Designing a minibinder for a charged, loop-rich surface of flavodoxin

A surface that mixes acidic, basic and neutral polar groups is an awkward partner. A binder must repay the cost of stripping water from those groups, and a charge that suits one residue may repel its neighbor. This site on Enterobacter agglomerans flavodoxin posed that problem, largely across loops where glycines left backbone exposed.

The target sequence was: MATIGIFFGSDTGQTRKVAKLIHQKLDGIADAPLDVRRATREQFLSYPVLLLGTPTLGDGELPGVEAGSQYDSWQEFTNTLSEADLTGKTVALFGLGDQLNYSKNFVSAMRILYDLVIARGACVVGNWPREGYKFSFSAALLENNEFVGLPLDQENQYDLTEERIDSWLEKLKPAVL

The starting binder, 63 residues long, was: YEEYYRRLVNASSLEEFRQVFADIFAKEFGPGLDPEEAGDDPTAYALNKLRQRAVEEWRRRRQ

A model of the two together, with the target as the first chain:
Amino acid sequence: MATIGIFFGSDTGQTRKVAKLIHQKLDGIADAPLDVRRATREQFLSYPVLLLGTPTLGDGELPGVEAGSQYDSWQEFTNTLSEADLTGKTVALFGLGDQLNYSKNFVSAMRILYDLVIARGACVVGNWPREGYKFSFSAALLENNEFVGLPLDQENQYDLTEERIDSWLEKLKPAVL
Amino acid sequence: YEEYYRRLVNASSLEEFRQVFADIFAKEFGPGLDPEEAGDDPTAYALNKLRQRAVEEWRRRRQ
Repeated sequence: MATIGIFFGSDTGQTRKVAKLIHQKLDGIADAPLDVRRATREQFLSYPVLLLGTPTLGDGELPGVEAGSQYDSWQEFTNTLSEADLTGKTVALFGLGDQLNYSKNFVSAMRILYDLVIARGACVVGNWPREGYKFSFSAALLENNEFVGLPLDQENQYDLTEERIDSWLEKLKPAVL
Repeated sequence: YEEYYRRLVNASSLEEFRQVFADIFAKEFGPGLDPEEAGDDPTAYALNKLRQRAVEEWRRRRQ
């Protein structure tokens, strides 16, 4: 069992693609990414470090059938987690969004995960600067102008994804190694 | 893919919506292929994006 678990929710497949790239760059430190529709609570809680990824649905929501997803996802999975389940765990978040076509909710679902894991005892690391993005609103942006995790845009800035992941993982090393 | 979009937005429920999309996907790729696992295929990605736009419109109409 590796030290790092990677878990993601999917909608169009881009979050899965990014999760696979993150796994490749961690080169044996992480287990293969798991889609939360197929993950168990026991698998999720077995890791001391969690990298969690999500797209944002149109109303700024996490994926799930009530939000219109094809399958169960983060909305259903997070219902399996209890108040103290993430105590002692380190969590880092990545979110996929389309800053031009969904500018009013750019990666906002990442904030929903942030709040959920904090409420369950996690220590969140890996905040990311606002610079380099153009959007009208994101719930994931804190008052200090940092996102709660890594925002990625495979629609408008796909050329930047790999270098953003590289920089983010480098920043995470002190907290996760 | 205008016809696929119309069928999706006209579904009577989210359950029917999901069934209609499953039928559309199976028509393009055959039964048994998971749309999420085929997401790297350009046609599968395009269908997934069409679904995303359709469900947003479907929900908007019911608000």

All structures and binding effects here were computed, and none was tested experimentally. Each variant was made from the working design, meaning the best one so far.

Q52V+R59L was predicted to weaken binding. In the binder's third helix, Q52 had hydrogen-bonded to target D11, while R59 had formed salt bridges with target D59 and E61 and a hydrogen bond to the A67 backbone. Valine and leucine cannot supply such side-chain bonds, and they only grazed the surface. Those losses probably mattered, though the edits could not be judged separately.

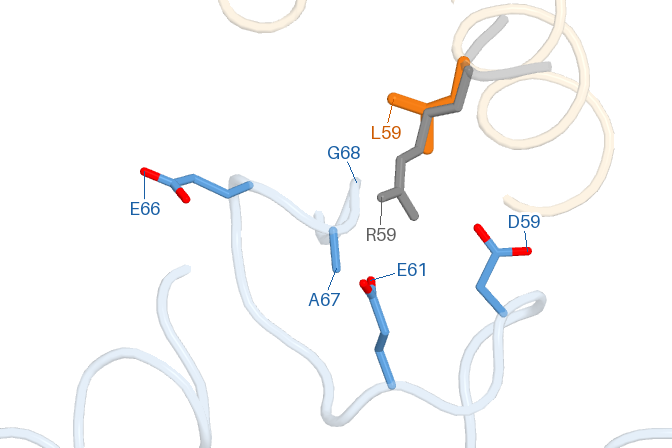
R59L is shown near target D59, E61 and A67, with the old side chain gray, the new one orange and target residues blue. Dashes in these pictures mark polar contacts in a single prediction; the text counts only contacts that most of the models share.

N48Q+R51N+Q52T was expected to be a far weaker binder. Binder N48 and Q52 had rested against target T12, and R51 had paired with target D11 while bonding to the backbone of G68 and S69. Asparagine lacks arginine's reach and charge, a plausible liability, but the variant could not be placed reliably, so its contacts were unknown.

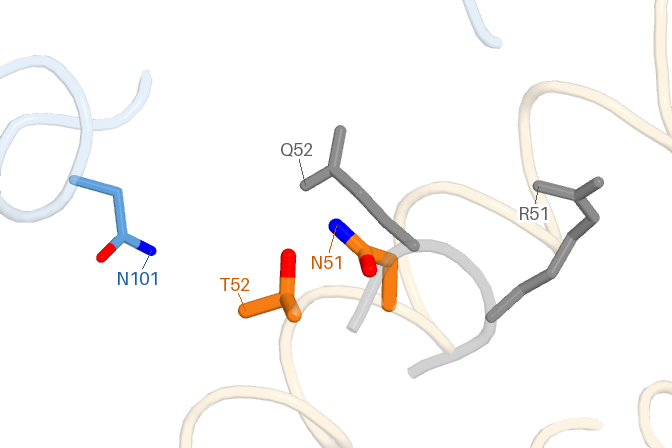
R51N and Q52T are shown near target N101, with the old binder superimposed on the new pose.

R18I+E37Q+Q52N was also predicted to weaken binding greatly. It altered the binder residues that had met target Q70, R38 and D11, respectively, removing charges and shortening a hydrogen-bonding side chain. Again no trustworthy arrangement emerged to explain the result, and the starting sequence remained the working design.

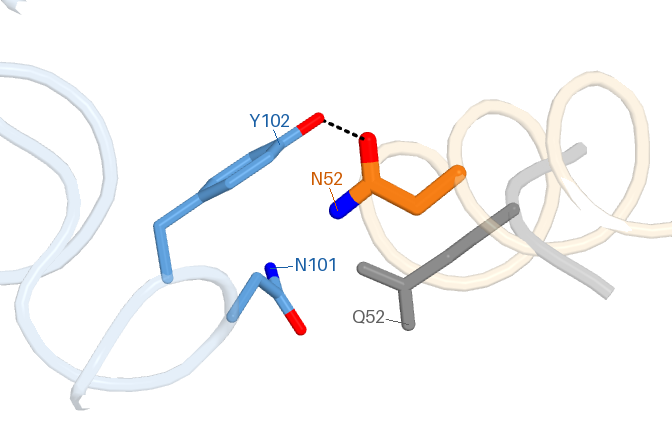
Q52N is shown near target N101 and Y102, with the old binder overlaid on the new pose.

L8M+V55F was predicted to strengthen binding and became the working design. In the third helix, V55 had touched target G68, whereas F55 covered A67 as well. Binder L14 also settled against target V65 and E66, although R51 lost some hydrogen bonds. A broad ring suits a patch of small residues, and position 8 made no lasting target contact, so F55 was the likelier contributor, though it was never tried alone.

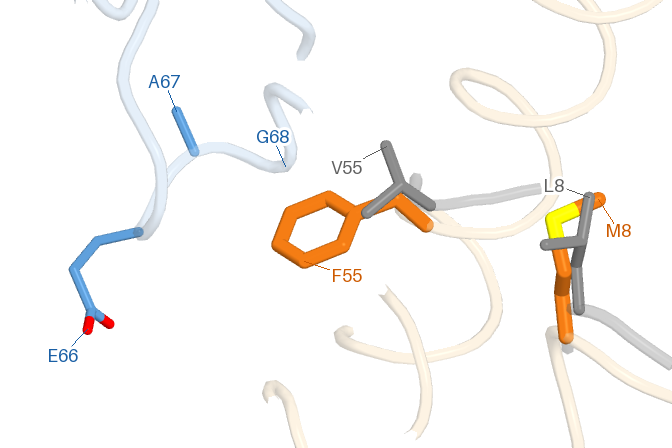
V55F and L8M are shown with target E66, A67 and G68.

V20T+E56I+R59K gave what was expected to be a weaker binder. Binder position 20 stayed off the interface, and K59 preserved the salt bridges to target D59 and E61. I56 lay against target G58 and Y102 but could not keep glutamate's hydrogen bond to the tyrosine, one possible cause of the decline.

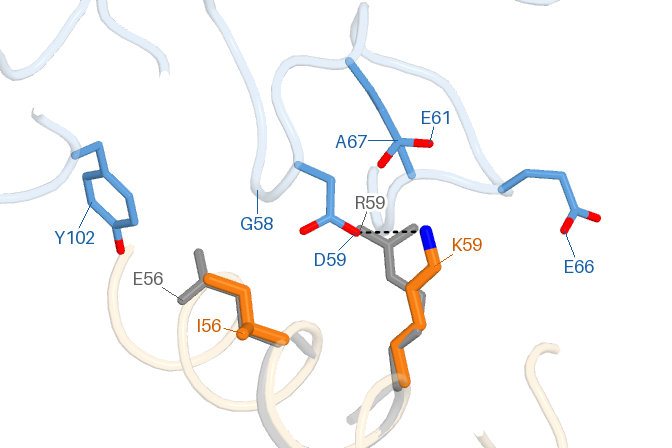
R59K and E56I are shown with target G58, D59, E61 and Y102.

Y1F+E56I left predicted binding about the same and was not kept. The binder's first residue had no steady target contact in either form, while I56 lost the hydrogen bond to target Y102 and scarcely reached it. The contacts did not explain why this loss carried no apparent cost here.

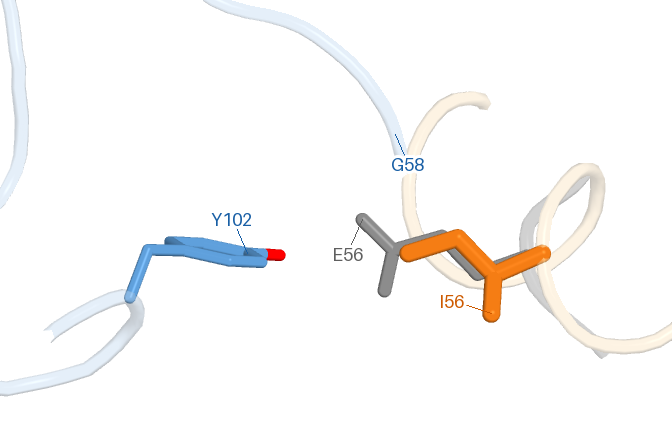
E56I is shown beside target G58 and Y102.

With E37F+G39D+E56I, binding was predicted to weaken sharply. E37, in the loop before the binder's third helix, had formed salt bridges with target R16, R37 and R38, but F37 found no stable partner. Binder D39 gained a salt bridge to target R16, and I56 again lacked the bond to Y102. Removing an acid from that arginine cluster probably contributed.

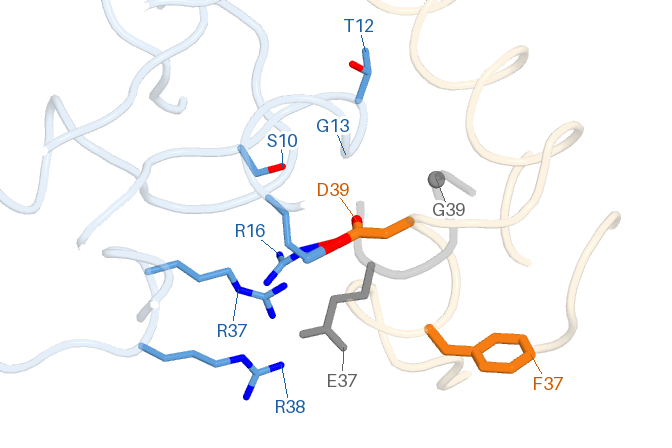
G39D and E37F are shown with target G13, R16, R37 and R38.

D34W+E37G+Y45T was expected to be a much weaker binder. W34 kept contact with target Y71 but gave up the salt bridges to R37 and R38, and G37 disengaged from the arginines. In the third helix, Y45 had lain across target T12 and Q14 and hydrogen-bonded to E155, whereas the short threonine merely brushed T12. Lost charge pairing and lost surface coverage were both plausible causes.

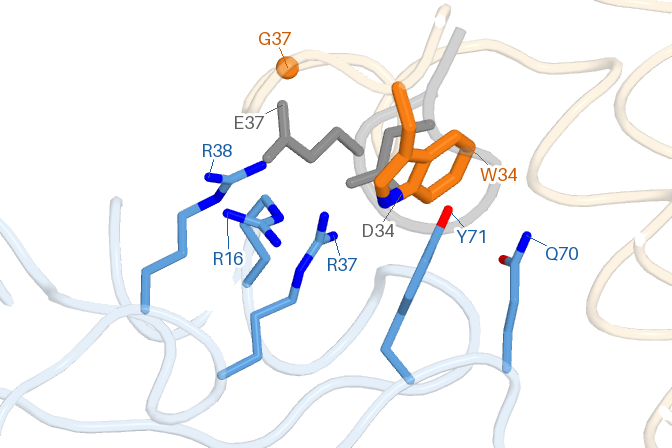
D34W and E37G are shown with target R16, R37, R38 and Y71.

F21S+D34W+R51Y was likewise predicted to weaken binding greatly. Shrinking F21 in the binder's second helix removed its contact with target Q70. W34 and Y51 both reached Q70, but at the expense of salt bridges to target R37 and R38 and to D11, respectively. The new aromatic contacts apparently could not replace what was lost.

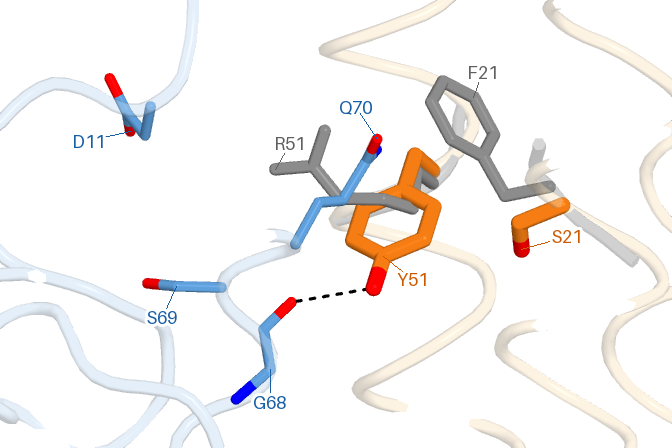
R51Y and F21S are shown with target D11, G68, S69 and Q70.

E56I alone was predicted to weaken binding. The isoleucine rested on target G58 instead of engaging Y102, and binder E36 lost its bonds to target S10 and R16. This comparison favored glutamate at position 56, perhaps for its hydrogen bond, although the neutral result alongside Y1F suggested that the preference was not firm.

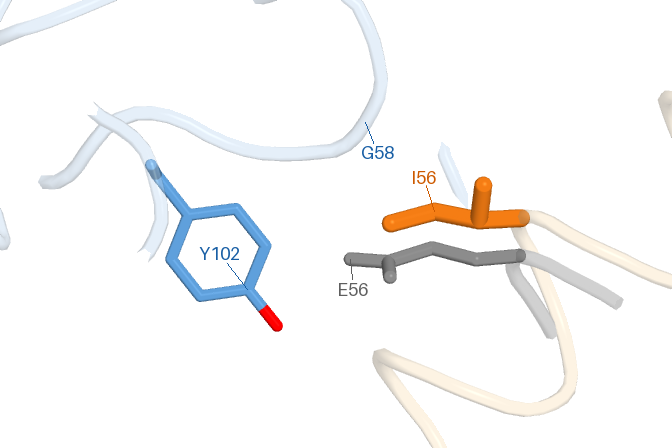
E56I is shown with target G58 and Y102.

P35I made little difference to predicted binding and was not carried forward. The binder's loop proline had touched target Y71, and isoleucine added contact with Q70 and a backbone hydrogen bond to Y71. Meanwhile, binder E36 lost its hydrogen bond to target S10, and E37 its salt bridge to target R16, so gains and losses may have canceled.

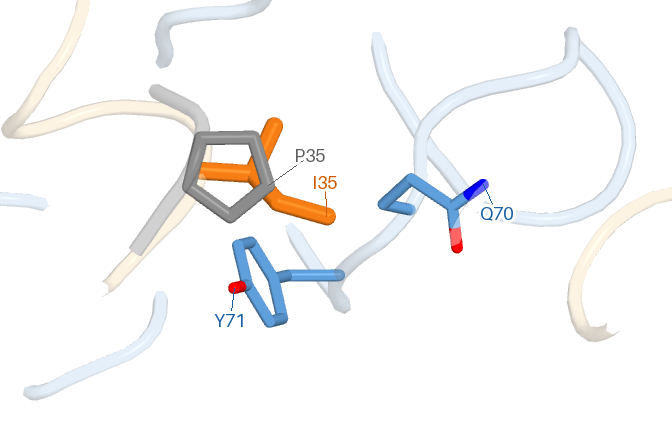
P35I is shown beside target Q70 and Y71.

E36I was expected to be a stronger binder and became the working design. The loop glutamate had hydrogen-bonded to target S10 and paired with R16, but it also sat near the negatively charged target D35. Isoleucine fitted against target S10, R16 and Y71 without bringing a charge. Relief from repulsion, together with easier removal of water, probably outweighed the lost bonds. A salt bridge has to be judged with its surroundings.

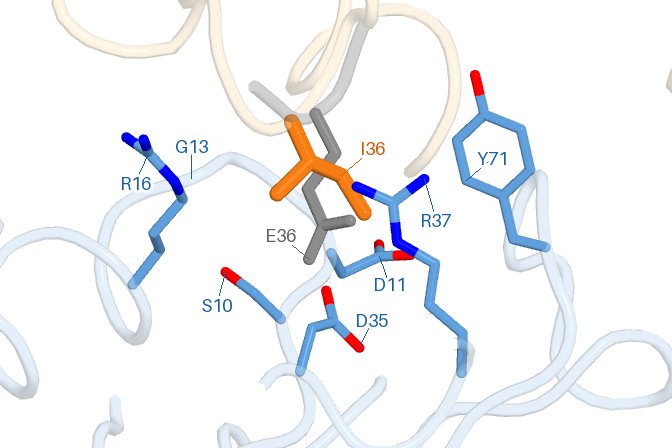
E36I is shown among target S10, R16, D35 and Y71.

V20I+L33K+G39A was predicted to strengthen binding slightly, and all three edits were kept. Binder positions 20 and 33 made no persistent target contact, and A39, much like glycine, only skimmed target T12 and G13. Binder K49 gained contact with target T12 and a salt bridge to E155. Alanine may have steadied the loop, but the contacts did not single out any edit.

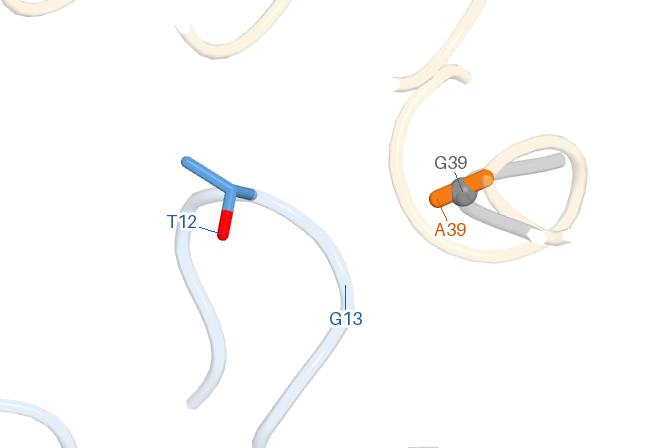
G39A is shown beside target T12 and G13.

I36D+A39G was expected to be a far weaker binder. D36 hydrogen-bonded to target S10 and paired with R37, yet it returned a negative charge to the vicinity of target D35. G39 made no steady contact. Since restoring glycine undid only part of a slight gain, the acid was the likelier cause, consistent with the earlier result at position 36.

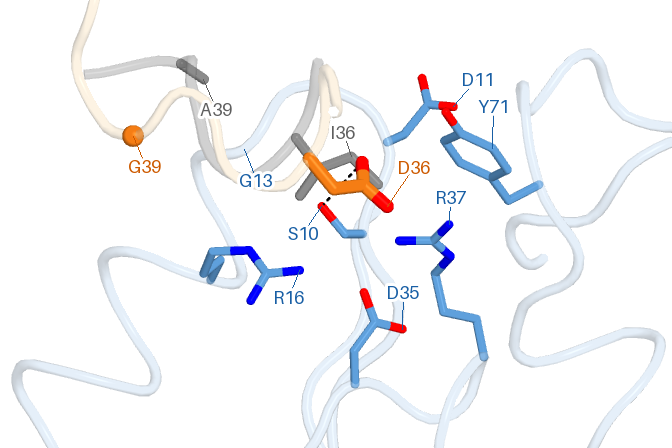
I36D and A39G are shown with target S10, R16, D35, R37 and Y71.

For A39K+Y45S, the prediction was much weaker binding. K39 pressed against target G13, R16 and K17, placing its positive charge near R16 and K20. S45 lost all of tyrosine's contacts with target T12, Q14 and E155. Repulsion, the missing ring or both could have been responsible.

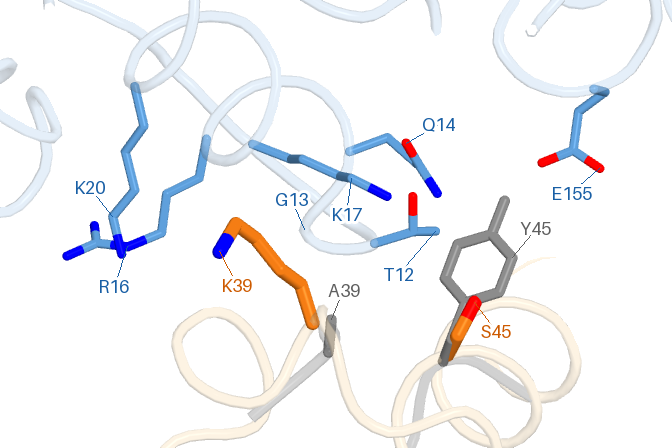
A39K and Y45S are shown with target T12, Q14, R16, K17, K20 and E155.

D34W+K49N+R51H was predicted to weaken binding severely. The original binder residues had made salt bridges across the site: D34 to target R37 and R38, K49 to target E155, and R51 to target D11. Their largely neutral replacements were poorly equipped for those pairings, but the modeled complex was too uncertain to show what they did instead.

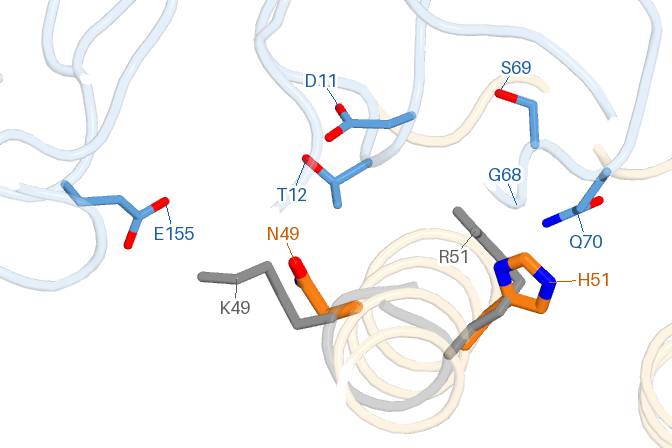
R51H and K49N are shown with target D11, T12, G68 and E155.

The best design overall therefore carried L8M+V20I+L33K+E36I+G39A+V55F. It was expected to be a far stronger binder than the starting design, and its interface was modeled with confidence.

Its sequence was: YEEYYRRMVNASSLEEFRQIFADIFAKEFGPGKDPIEAADDPTAYALNKLRQRAFEEWRRRRQ

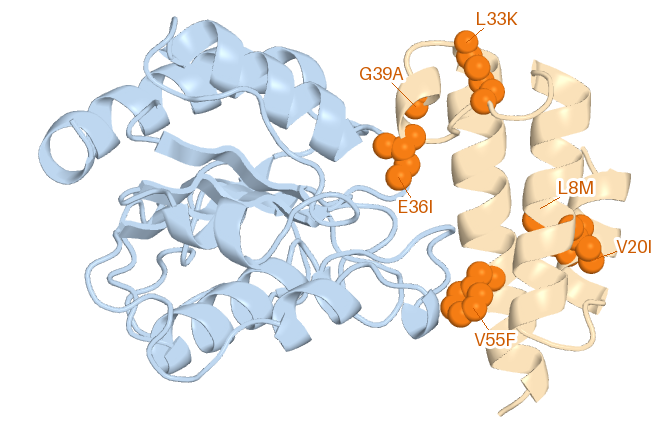
The whole final complex is shown with the target pale blue, the binder pale orange and the side chains that differ from the start as orange spheres.

Taken together, the predictions favored a third helix that met the target's acids with long, positive side chains: binder R51 at target D11, K49 at target E155, and R59 at target D59 and E61. Polar binder residues N48, Q52 and E56 supplied hydrogen bonds to target T12, D11 and Y102, respectively. Aromatic rings suited binder position 45, over target T12 and Q14, and position 55, over target A67 and G68. From the second helix, L14, R18 and F21 covered target V65, E66 and Q70. Most of these preferences rested on combined edits or on contacts alone.

In the binder's loop, the predictions favored acids at 34 and 37, facing the target's arginines, with a nonpolar isoleucine at 36. They argued against an acid at 36 near target D35 and, less directly, against lysine at 39 near target R16 and K20, a small residue at 45, or trading well-matched salt bridges for hydrophobic bulk.